The target is 6-carboxy-5,6,7,8-tetrahydropterin synthase.

Target sequence: MRIKVYKEFNFSAAHKLVDYNGECANLHGHTYKLGVAVSGSVGENSMVIDFKVLKNIVEERVVSKLDHKYLNDIIHNPTAERVCEWILDELKDYMPESVNLEFIRLWESETSYVEISLK

Starting nanobody, numbered sequentially along the chain: QVQLVESGGGLVQAGGSLRLSCAASGYTDNIIFMGWFRQAPGKEREGVAAMIASGDTTLYADSVKGRFTISRDKGKNTVYLQMDSLKPEDTATYYCAALVSVSPFDAEVHWGQGTQVTVSS

Here is the predicted structure of the unmutated complex.
């Protein structure tokens, strides 16, 4: 039996949307919600993964690098899709071997998100 | 909530300098950036310079690059705009602004009252 474990994170960042009058003209920002799901079997400690372990991986690899930053310095053309791709690349090799990364979901608004699902 | 207090505007001759300051108070941990916008009569408000809260990233409008410098006090919620080599076209009301995260998906701009900068020829 495989069990999925899911945790949400927030970070706030600035980015430019359109810039035809210089870098400052269309500076924008908001808070993102990030969801991360992993799956696996229940281990000897009765967990798929400790939520603290999952939290520390995502905070170290993603949140600490993006929160209160200018995304355009980090990610080329940082649309929600590109940010989500960058997050996948930061996480995919850092999960414990006992779990699989299932999806990441990046909310752009209360009603809109981008999701990358892995098979 | 965030409150912004500006100072430093005035009348100056072309080629002169002014230094604007803006102090933020209140709950400032959610500030994403602080910066300066300006609005000349009959024109739309435009961004002048901004500083991202987490680092030393600074951004400038093309029209002020090389003449204006944004800076901040270390460990502080105060930003400065040093305006050198001022030109008549820099005449405007200058507004301090802070973009503040207010919910998981939303941010709001908080504005100061504005300070007039007038550059005479």
């Amino acid at each position: 039996m495989r069990i999925k474990v899911y945790k949400e994170f927030n970070f706030s960042a600035a980015h430019k949307l359109v810039d035809y009058n210089g870098e400052c003209a269309n500076l924008h920002g908001h808070t993102y919600k990030l969801g991360v799901a992993v799956s696996g079997s229940v281990g000897e400690n009765s967990m798929v993964i400790d939520f603290k372990v999952l939290k520390n991986i995502v905070e170290e690899r993603v949140v600490s690098k993006l929160d209160h930053k200018y995304l355009n310095d980090i990610i080329h053309n940082p649309t929600a899709e590109r940010v989500c791709e960058w997050i996948l690349d930061e996480l995919k090799d850092y999960m414990p071997e006992s779990v699989n990364l299932e999806f990441i979901r990046l909310w752009e608004s209360e009603t809109s998100y981008v999701e990358i699902s892995l098979k | 909530q965030v409150q912004l207090v500006e100072s430093g505007g005035g009348l100056v001759q072309a080629g002169g300098s002014l230094r604007l300051s803006c102090a933020a108070s209140g709950y400032t941990d959610n500030i994403i950036f602080m910066g300066w916008f300006r609005q000349a009569p009959g024109k739309e408000r435009e961004g002048v310079a901004a500083m991202i809260a987490s680092g030393d990233t600074t951004l400038y409008a093309d029209s002020v690059k090389g003449r204006f410098t944004i800076s901040r006090d270390k460990g502080k919620n105060t930003v400065y705009l040093q305006m050198d080599s001022l030109k008549p076209e820099d005449t405007a009301t200058y507004y301090c602004a802070a973009l503040v995260s207010v919910s998981p998906f939303d941010a709001e701009v908080h504005w100061g009252q504005g300070t007039q900068v007038t550059v005479s020829s």

All structures and binding outcomes here were computed, and none was measured.

Once I32K/A107T was made, the binder was predicted to grip the target more loosely than the starting design, which remained the running best. In CDR1, I32 had rested against the target's S12, A13 and A14, while A107 in CDR3 had only grazed the target's G29. The variant could not be placed reliably, so its contacts were unknown. A charged lysine may have suited that snug patch poorly.

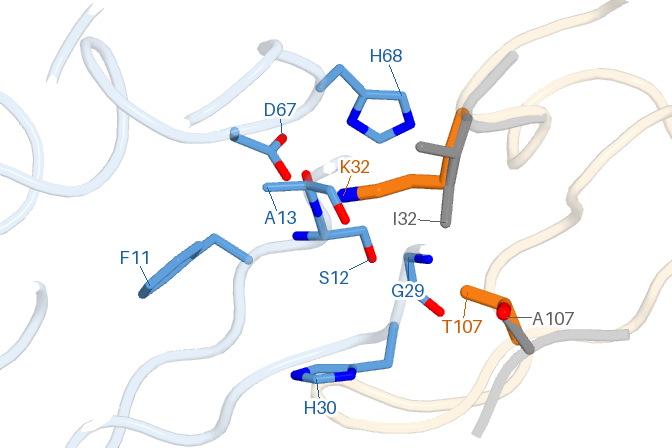
I32K/A107T laid onto the earlier design's pose near the target's S12, A13 and G29, with old side chains gray, new ones orange and target residues blue. Each close-up shows one of several predicted models, with close polar atoms joined by dashes; the text counts only contacts that most of the models share.

The L99N/A107V variant, modelled in complex with the target, seemed a stronger binder and became the running best. Both edits were in CDR3. L99 had packed against the target's G29, whereas N99 hydrogen-bonded to its backbone, and V107 reached across the target's G29 and H30. Glycine leaves its backbone accessible, so an amide partner and a compact nonpolar neighbor made chemical sense, though their contributions could not be separated. The binder's P104 also gained a backbone hydrogen bond to the target's T31 as S101 lost its bond there.

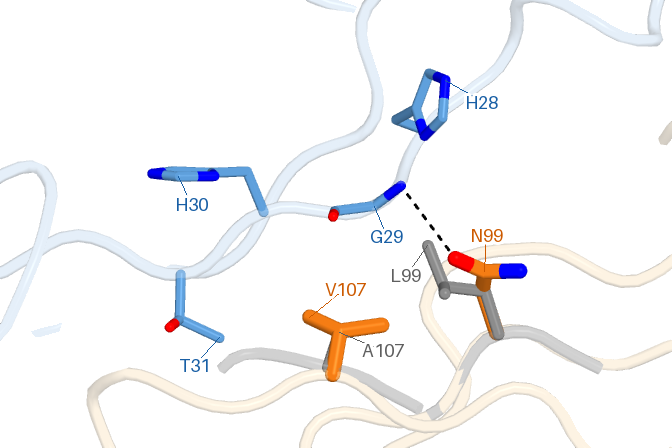
L99N/A107V beside the target's H28, G29, H30 and T31.

With A50R/S101L/V107L, predicted binding was far looser, and the design was dropped. A50 in CDR2 had sat just within reach of the target's C24 and L27, S101 had hydrogen-bonded to the target's S12, and V107 had covered G29 and H30. No dependable pose emerged. Every edit enlarged a side chain near the target, so crowding was a plausible cause.

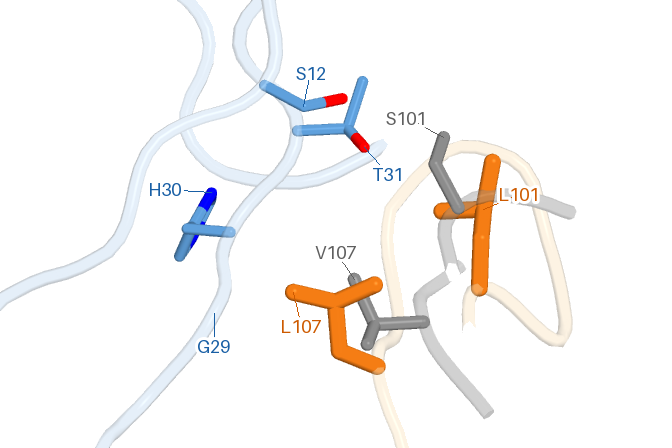
S101L and V107L near the target's S12, G29, H30 and T31.

When I32L/T57L/S103G was introduced, the modelled complex was much weaker, and the edits were discarded. T57 in CDR2 had leaned on the target's Y70 and hydrogen-bonded to D73, a bond that a leucine side chain cannot make. I32L moved a branch point against the target's S12 to A14 stretch, and S103G loosened CDR3 beside the target's T31. Without a trustworthy pose, no single edit could be blamed.

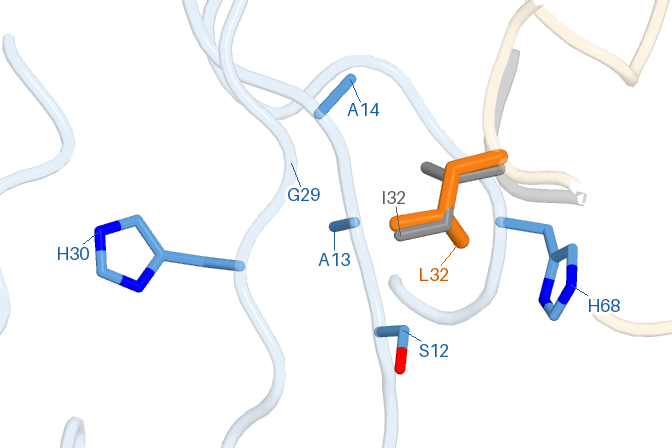
I32L beside the target's S12, A13, A14 and G29.

Once S54L/L59E/V107P was made, the expected grip was far looser than that of the running best, which stood. S54 in CDR2 had hydrogen-bonded to the backbone of the target's H68, and L59 had lain against the target's L27 and Y70. The variant found no convincing placement. Glutamate brought charge to a hydrophobic contact, while proline removed a backbone NH and constrained CDR3; either could have hurt.

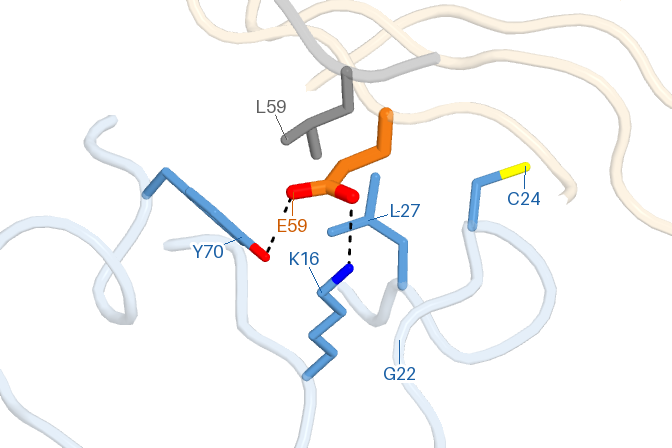
L59E near the target's K16, C24, L27 and Y70.

The A53G/S101A variant appeared to bind more strongly in the model and was carried forward. The binder's position 53, in CDR2, brushed the target's H68 before and after. A101 gave up serine's hydrogen bond to the target's S12, and the binder's S54 lost its bonds to H68, while I52 gained packing against the target's A14. Those hydrogen bonds were evidently dispensable. The smaller residues may have let the loops settle closer.

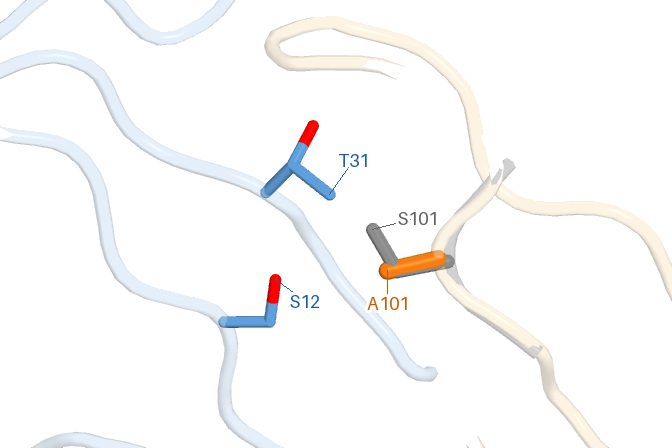
S101A beside the target's S12 and T31.

As for I31A/D56S, predicted binding was about the same, so the running best was retained. The binder's position 31, in CDR1, only skimmed the target's H68 with either side chain, and position 56, in CDR2, lost a faint contact with the target's K69. A backbone hydrogen bond appeared between the binder's N30 and H68, without evident benefit. Both edited side chains seemed peripheral.

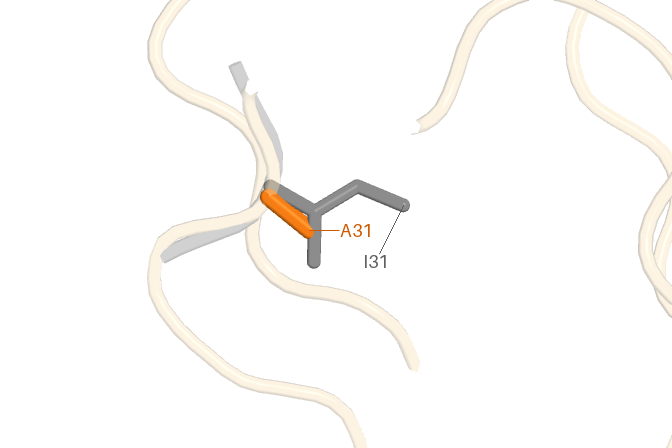
I31A, with no target residue close enough to be drawn.

When I52Q/G53L/F105L was introduced, the computed complex was far weaker, and the design was set aside. I52 had packed against the target's A14, K69 and Y70, and F105 in CDR3 against the target's K33, W107, S109 and E110. The edits made the first polar, removed the aromatic ring from the second and added bulk at position 53. Disturbing both patches may explain why no reliable pose was found.

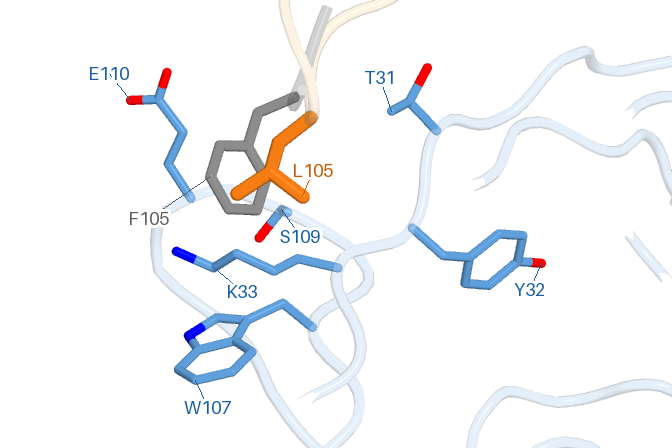
F105L among the target's T31, K33, W107, S109 and E110.

Once F33S/T57D/F105M was made, the binder was expected to hold the target much more loosely, and the running best stayed. F33 in CDR1 had covered the target's L27 and H28, which serine was probably too small to do. Aspartate at position 57 risked repelling the target's D73, and methionine lacked the flat face that F105 had offered the patch around the target's W107. These remained inferences, since the pose was uncertain.

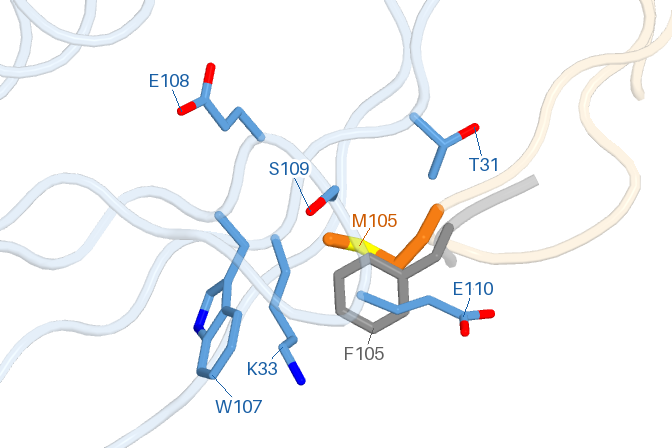
F105M near the target's K33, W107, S109 and E110.

The L59S/S103T variant was modelled as a far weaker binder and was not kept. S59 lost leucine's packing against the target's L27 and Y70, leaving only a glancing contact with C24. The binder's position 103 grazed the target's T31 as before. The lost hydrophobic cover was the likelier explanation, although S103T was never tested alone.

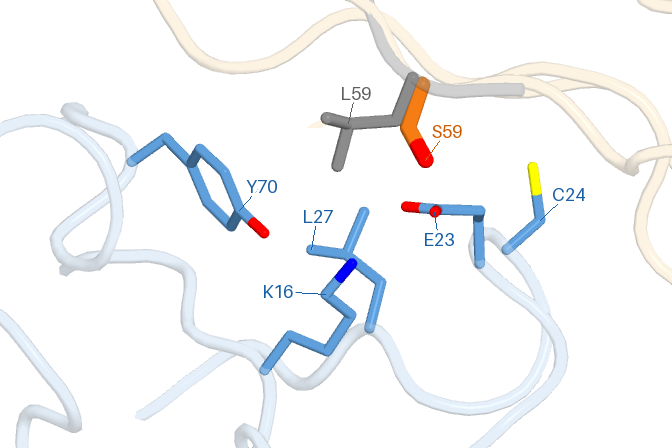
L59S near the target's C24, L27 and Y70.

With I32L/L59D/D106L, predicted binding was again much looser, and the edits were dropped. D59 formed a salt bridge with the target's K16 but abandoned L27 and Y70. L32 kept the target's S12 and G29 and reached H68, while losing A13 and A14. In CDR3, L106 lost the backbone hydrogen bond that D106 had made to the target's T31, and the binder's I52 slipped off the target's A14 and K69. The new salt bridge apparently could not offset these losses.

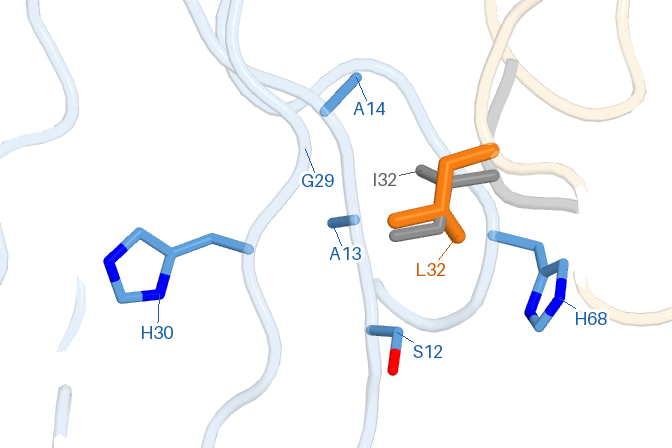
I32L near the target's S12, A13, A14, G29 and H68.

When A50V/V107Y was introduced, the predicted complex was far weaker, leaving the running best in place. V50 packed against the target's L27, and Y107 both packed against and hydrogen-bonded to the target's H28, but it left G29 and H30. Meanwhile, the binder's N99 lost its bond to G29, and P104 and F105 lost their backbone bonds to the target's T31. The added bulk may have pushed CDR3 out of register.

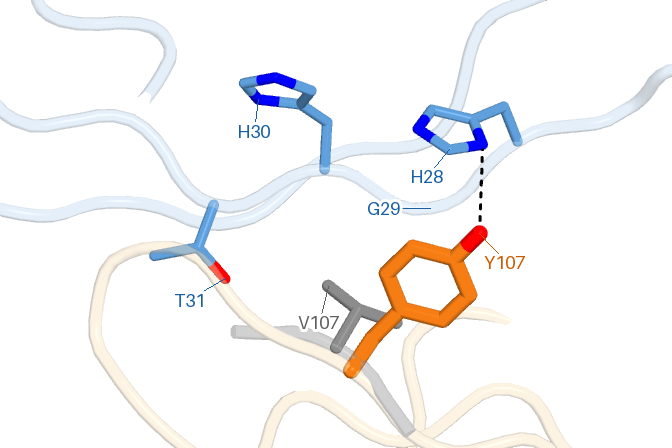
V107Y beside the target's H28, G29, H30 and T31.

Once A50S/I52G/L59I was made, the computed grip was far looser, and the design went no further. All the edits lay in CDR2, and no credible pose resulted. Glycine removed the side chain that had spanned the target's A14, K69 and Y70, probably leaving a gap. Isoleucine reshaped the contact with the target's L27 and Y70, while serine added polarity near L27.

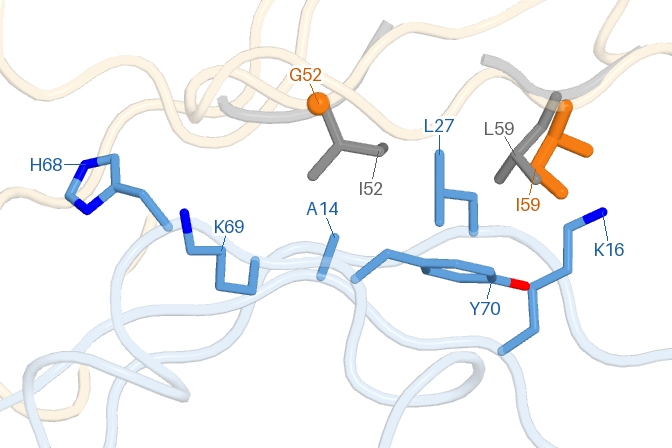
I52G and L59I laid onto the earlier design's pose, near the target's A14, L27, K69 and Y70.

The I31A/F33Y/T57R variant seemed a stronger binder in the model and became the running best. R57 kept threonine's contact with the target's Y70 and replaced the hydrogen bond to D73 with a salt bridge. Arginine suits such a site because its long stem can lie along a ring while its charged tip meets a carboxylate. Y33 kept the target's L27 but lost H28, and the binder's N30 gained a backbone bond to the target's H68. Since I31A had earlier been part of a neutral design, T57R was a plausible contributor, though it was not separated from F33Y.

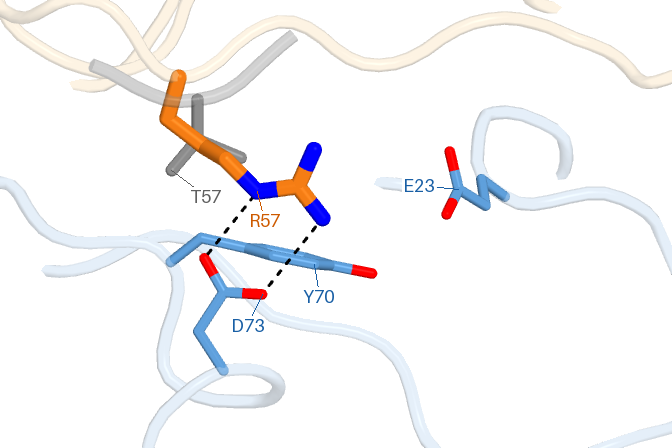
T57R near the target's E23, Y70 and D73.

As for D56S/P104V/V109Q, the binder was predicted to bind about as well as the running best, which was kept. The binder's positions 56 and 109 made no lasting target contact in either form. V104 exchanged proline's backbone bond to the target's T31 for packing against N10, and the binder's D106 also lost its bond to T31. New packing, including that of F105 against the target's E108, may have compensated.

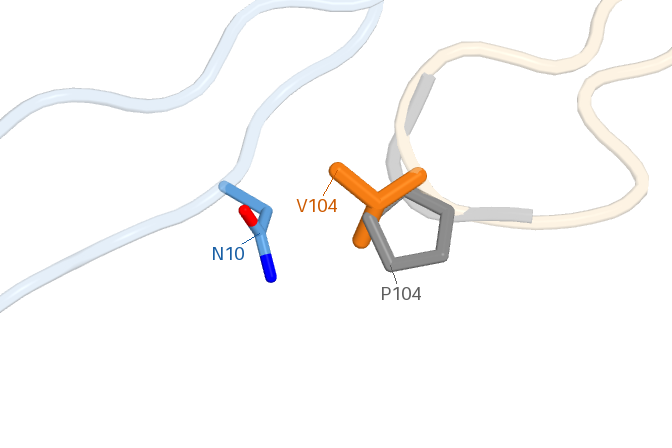
P104V beside the target's N10.

When S54D/D56S was introduced, the modelled complex was essentially no different, and the edits were not adopted. Neither CDR2 position held a steady contact with the target before or after. Moving a negative charge between them therefore seemed to matter little.

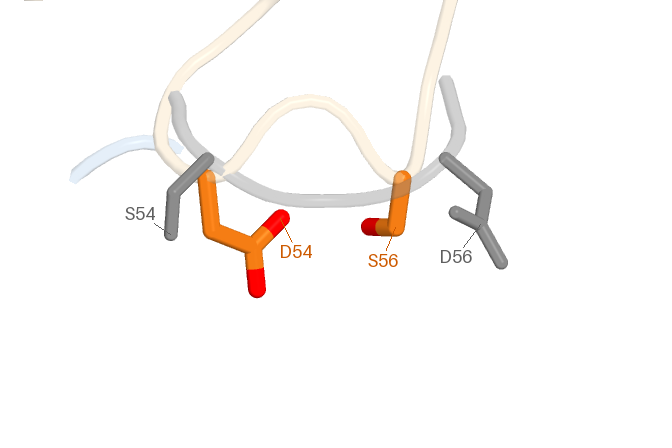
S54D/D56S, with no target residue near enough to be drawn.

Once I52M/S103E was made, the binder was expected to grip more loosely than the running best, which stood. M52 kept the target's A14, K69 and Y70 but lost L27, and E103 only grazed the target's T31, as serine had. The binder's S54 regained its bonds to the target's H68, while N99 lost its bond to the target's G29. Flexible methionine may have filled the site less well than branched isoleucine, though glutamate could also have contributed.

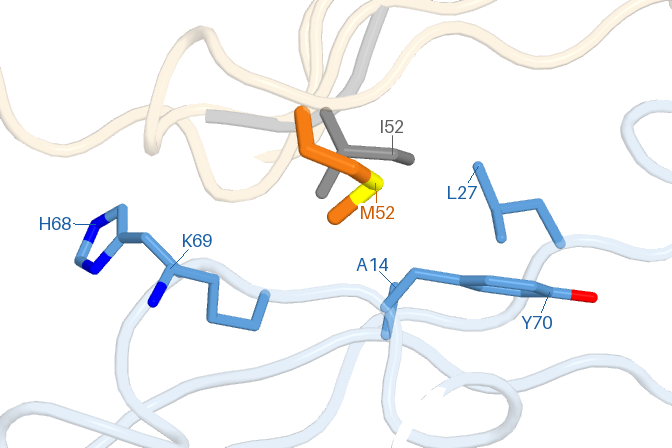
I52M among the target's A14, L27, H68, K69 and Y70.

The A31T/F105N/D106Q variant was modelled as a weaker binder and was dropped. N105 retained the backbone bond to the target's T31 and contact with S109 and E110, but lost K33 and W107. Q106 added a hydrogen bond to the target's E110, and the binder's new T31 still only brushed the target's H68. The binder's N30 and N99 lost their bonds to H68 and G29, respectively. The new polar contact seemingly could not make up for these losses and the missing ring.

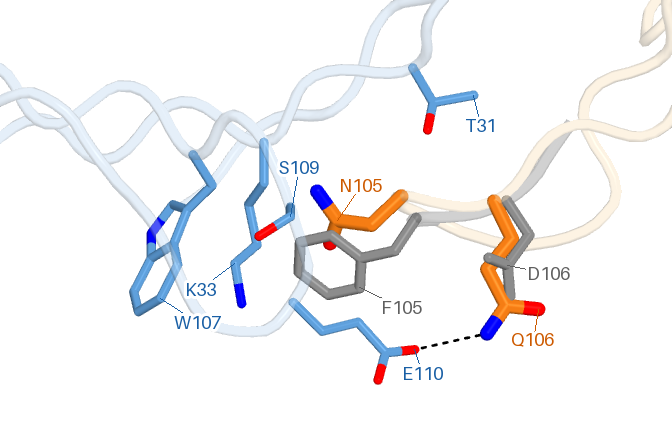
F105N and D106Q near the target's T31, K33, W107, S109 and E110.

With D56S/V102R/P104V, predicted binding was about level with the running best, so the edits were not carried forward. Neither S56 nor R102 in CDR3 engaged the target steadily. V104 packed against the target's N10 and T31, while the backbone bonds from the binder's positions 104 to 106 to T31 disappeared. As with the earlier P104V design, packing appeared able to stand in for hydrogen bonds here.

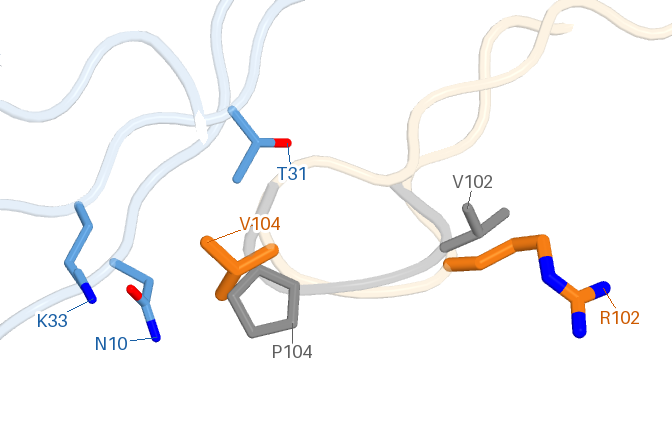
P104V and V102R near the target's N10, T31 and K33.

The best design overall carried I31A/F33Y/A53G/T57R/L99N/S101A/A107V. It was predicted to bind far better than the starting nanobody, with moderate confidence in the modelled interface.

Final sequence: QVQLVESGGGLVQAGGSLRLSCAASGYTDNAIYMGWFRQAPGKEREGVAAMIGSGDRTLYADSVKGRFTISRDKGKNTVYLQMDSLKPEDTATYYCAANVAVSPFDVEVHWGQGTQVTVSS

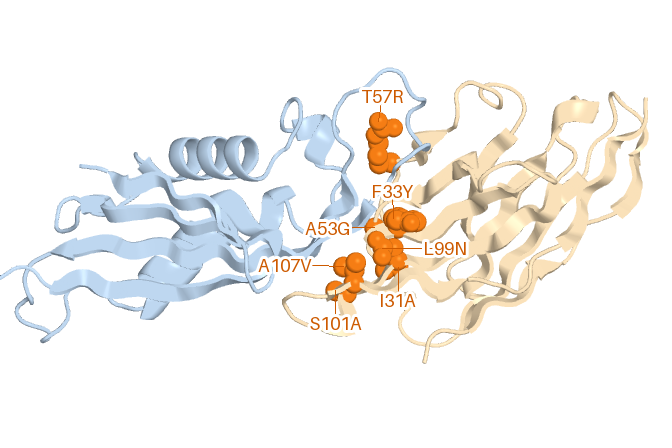
The whole final complex, with the target pale blue, the binder pale orange and side chains that differ from the start shown as orange spheres.

Taken together, the predictions favored a binder that kept well-fitted hydrophobic side chains at its main contacts: I32 against the target's S12 to A14, I52 and L59 around the target's L27 and Y70, and an aromatic F105 against the target's K33 and W107. Every design that replaced one of these fared worse, even with a similar residue, although other edits always came along. An aromatic residue at the binder's position 33 covered L27, and arginine at 57 paired with the target's D73.

Along the target's G29 to T31, the models favored an amide at the binder's position 99, a compact valine at 107 and a CDR3 backbone lying close to T31. Small residues suited the binder's positions 50, 53 and 101, while 31, 56, 102, 104 and 109 tolerated the changes seen in neutral designs. The predictions argued against added bulk at 107, polar or charged replacements for the hydrophobic anchors, acid facing D73, and giving up those anchors' packing for an isolated hydrogen bond or salt bridge.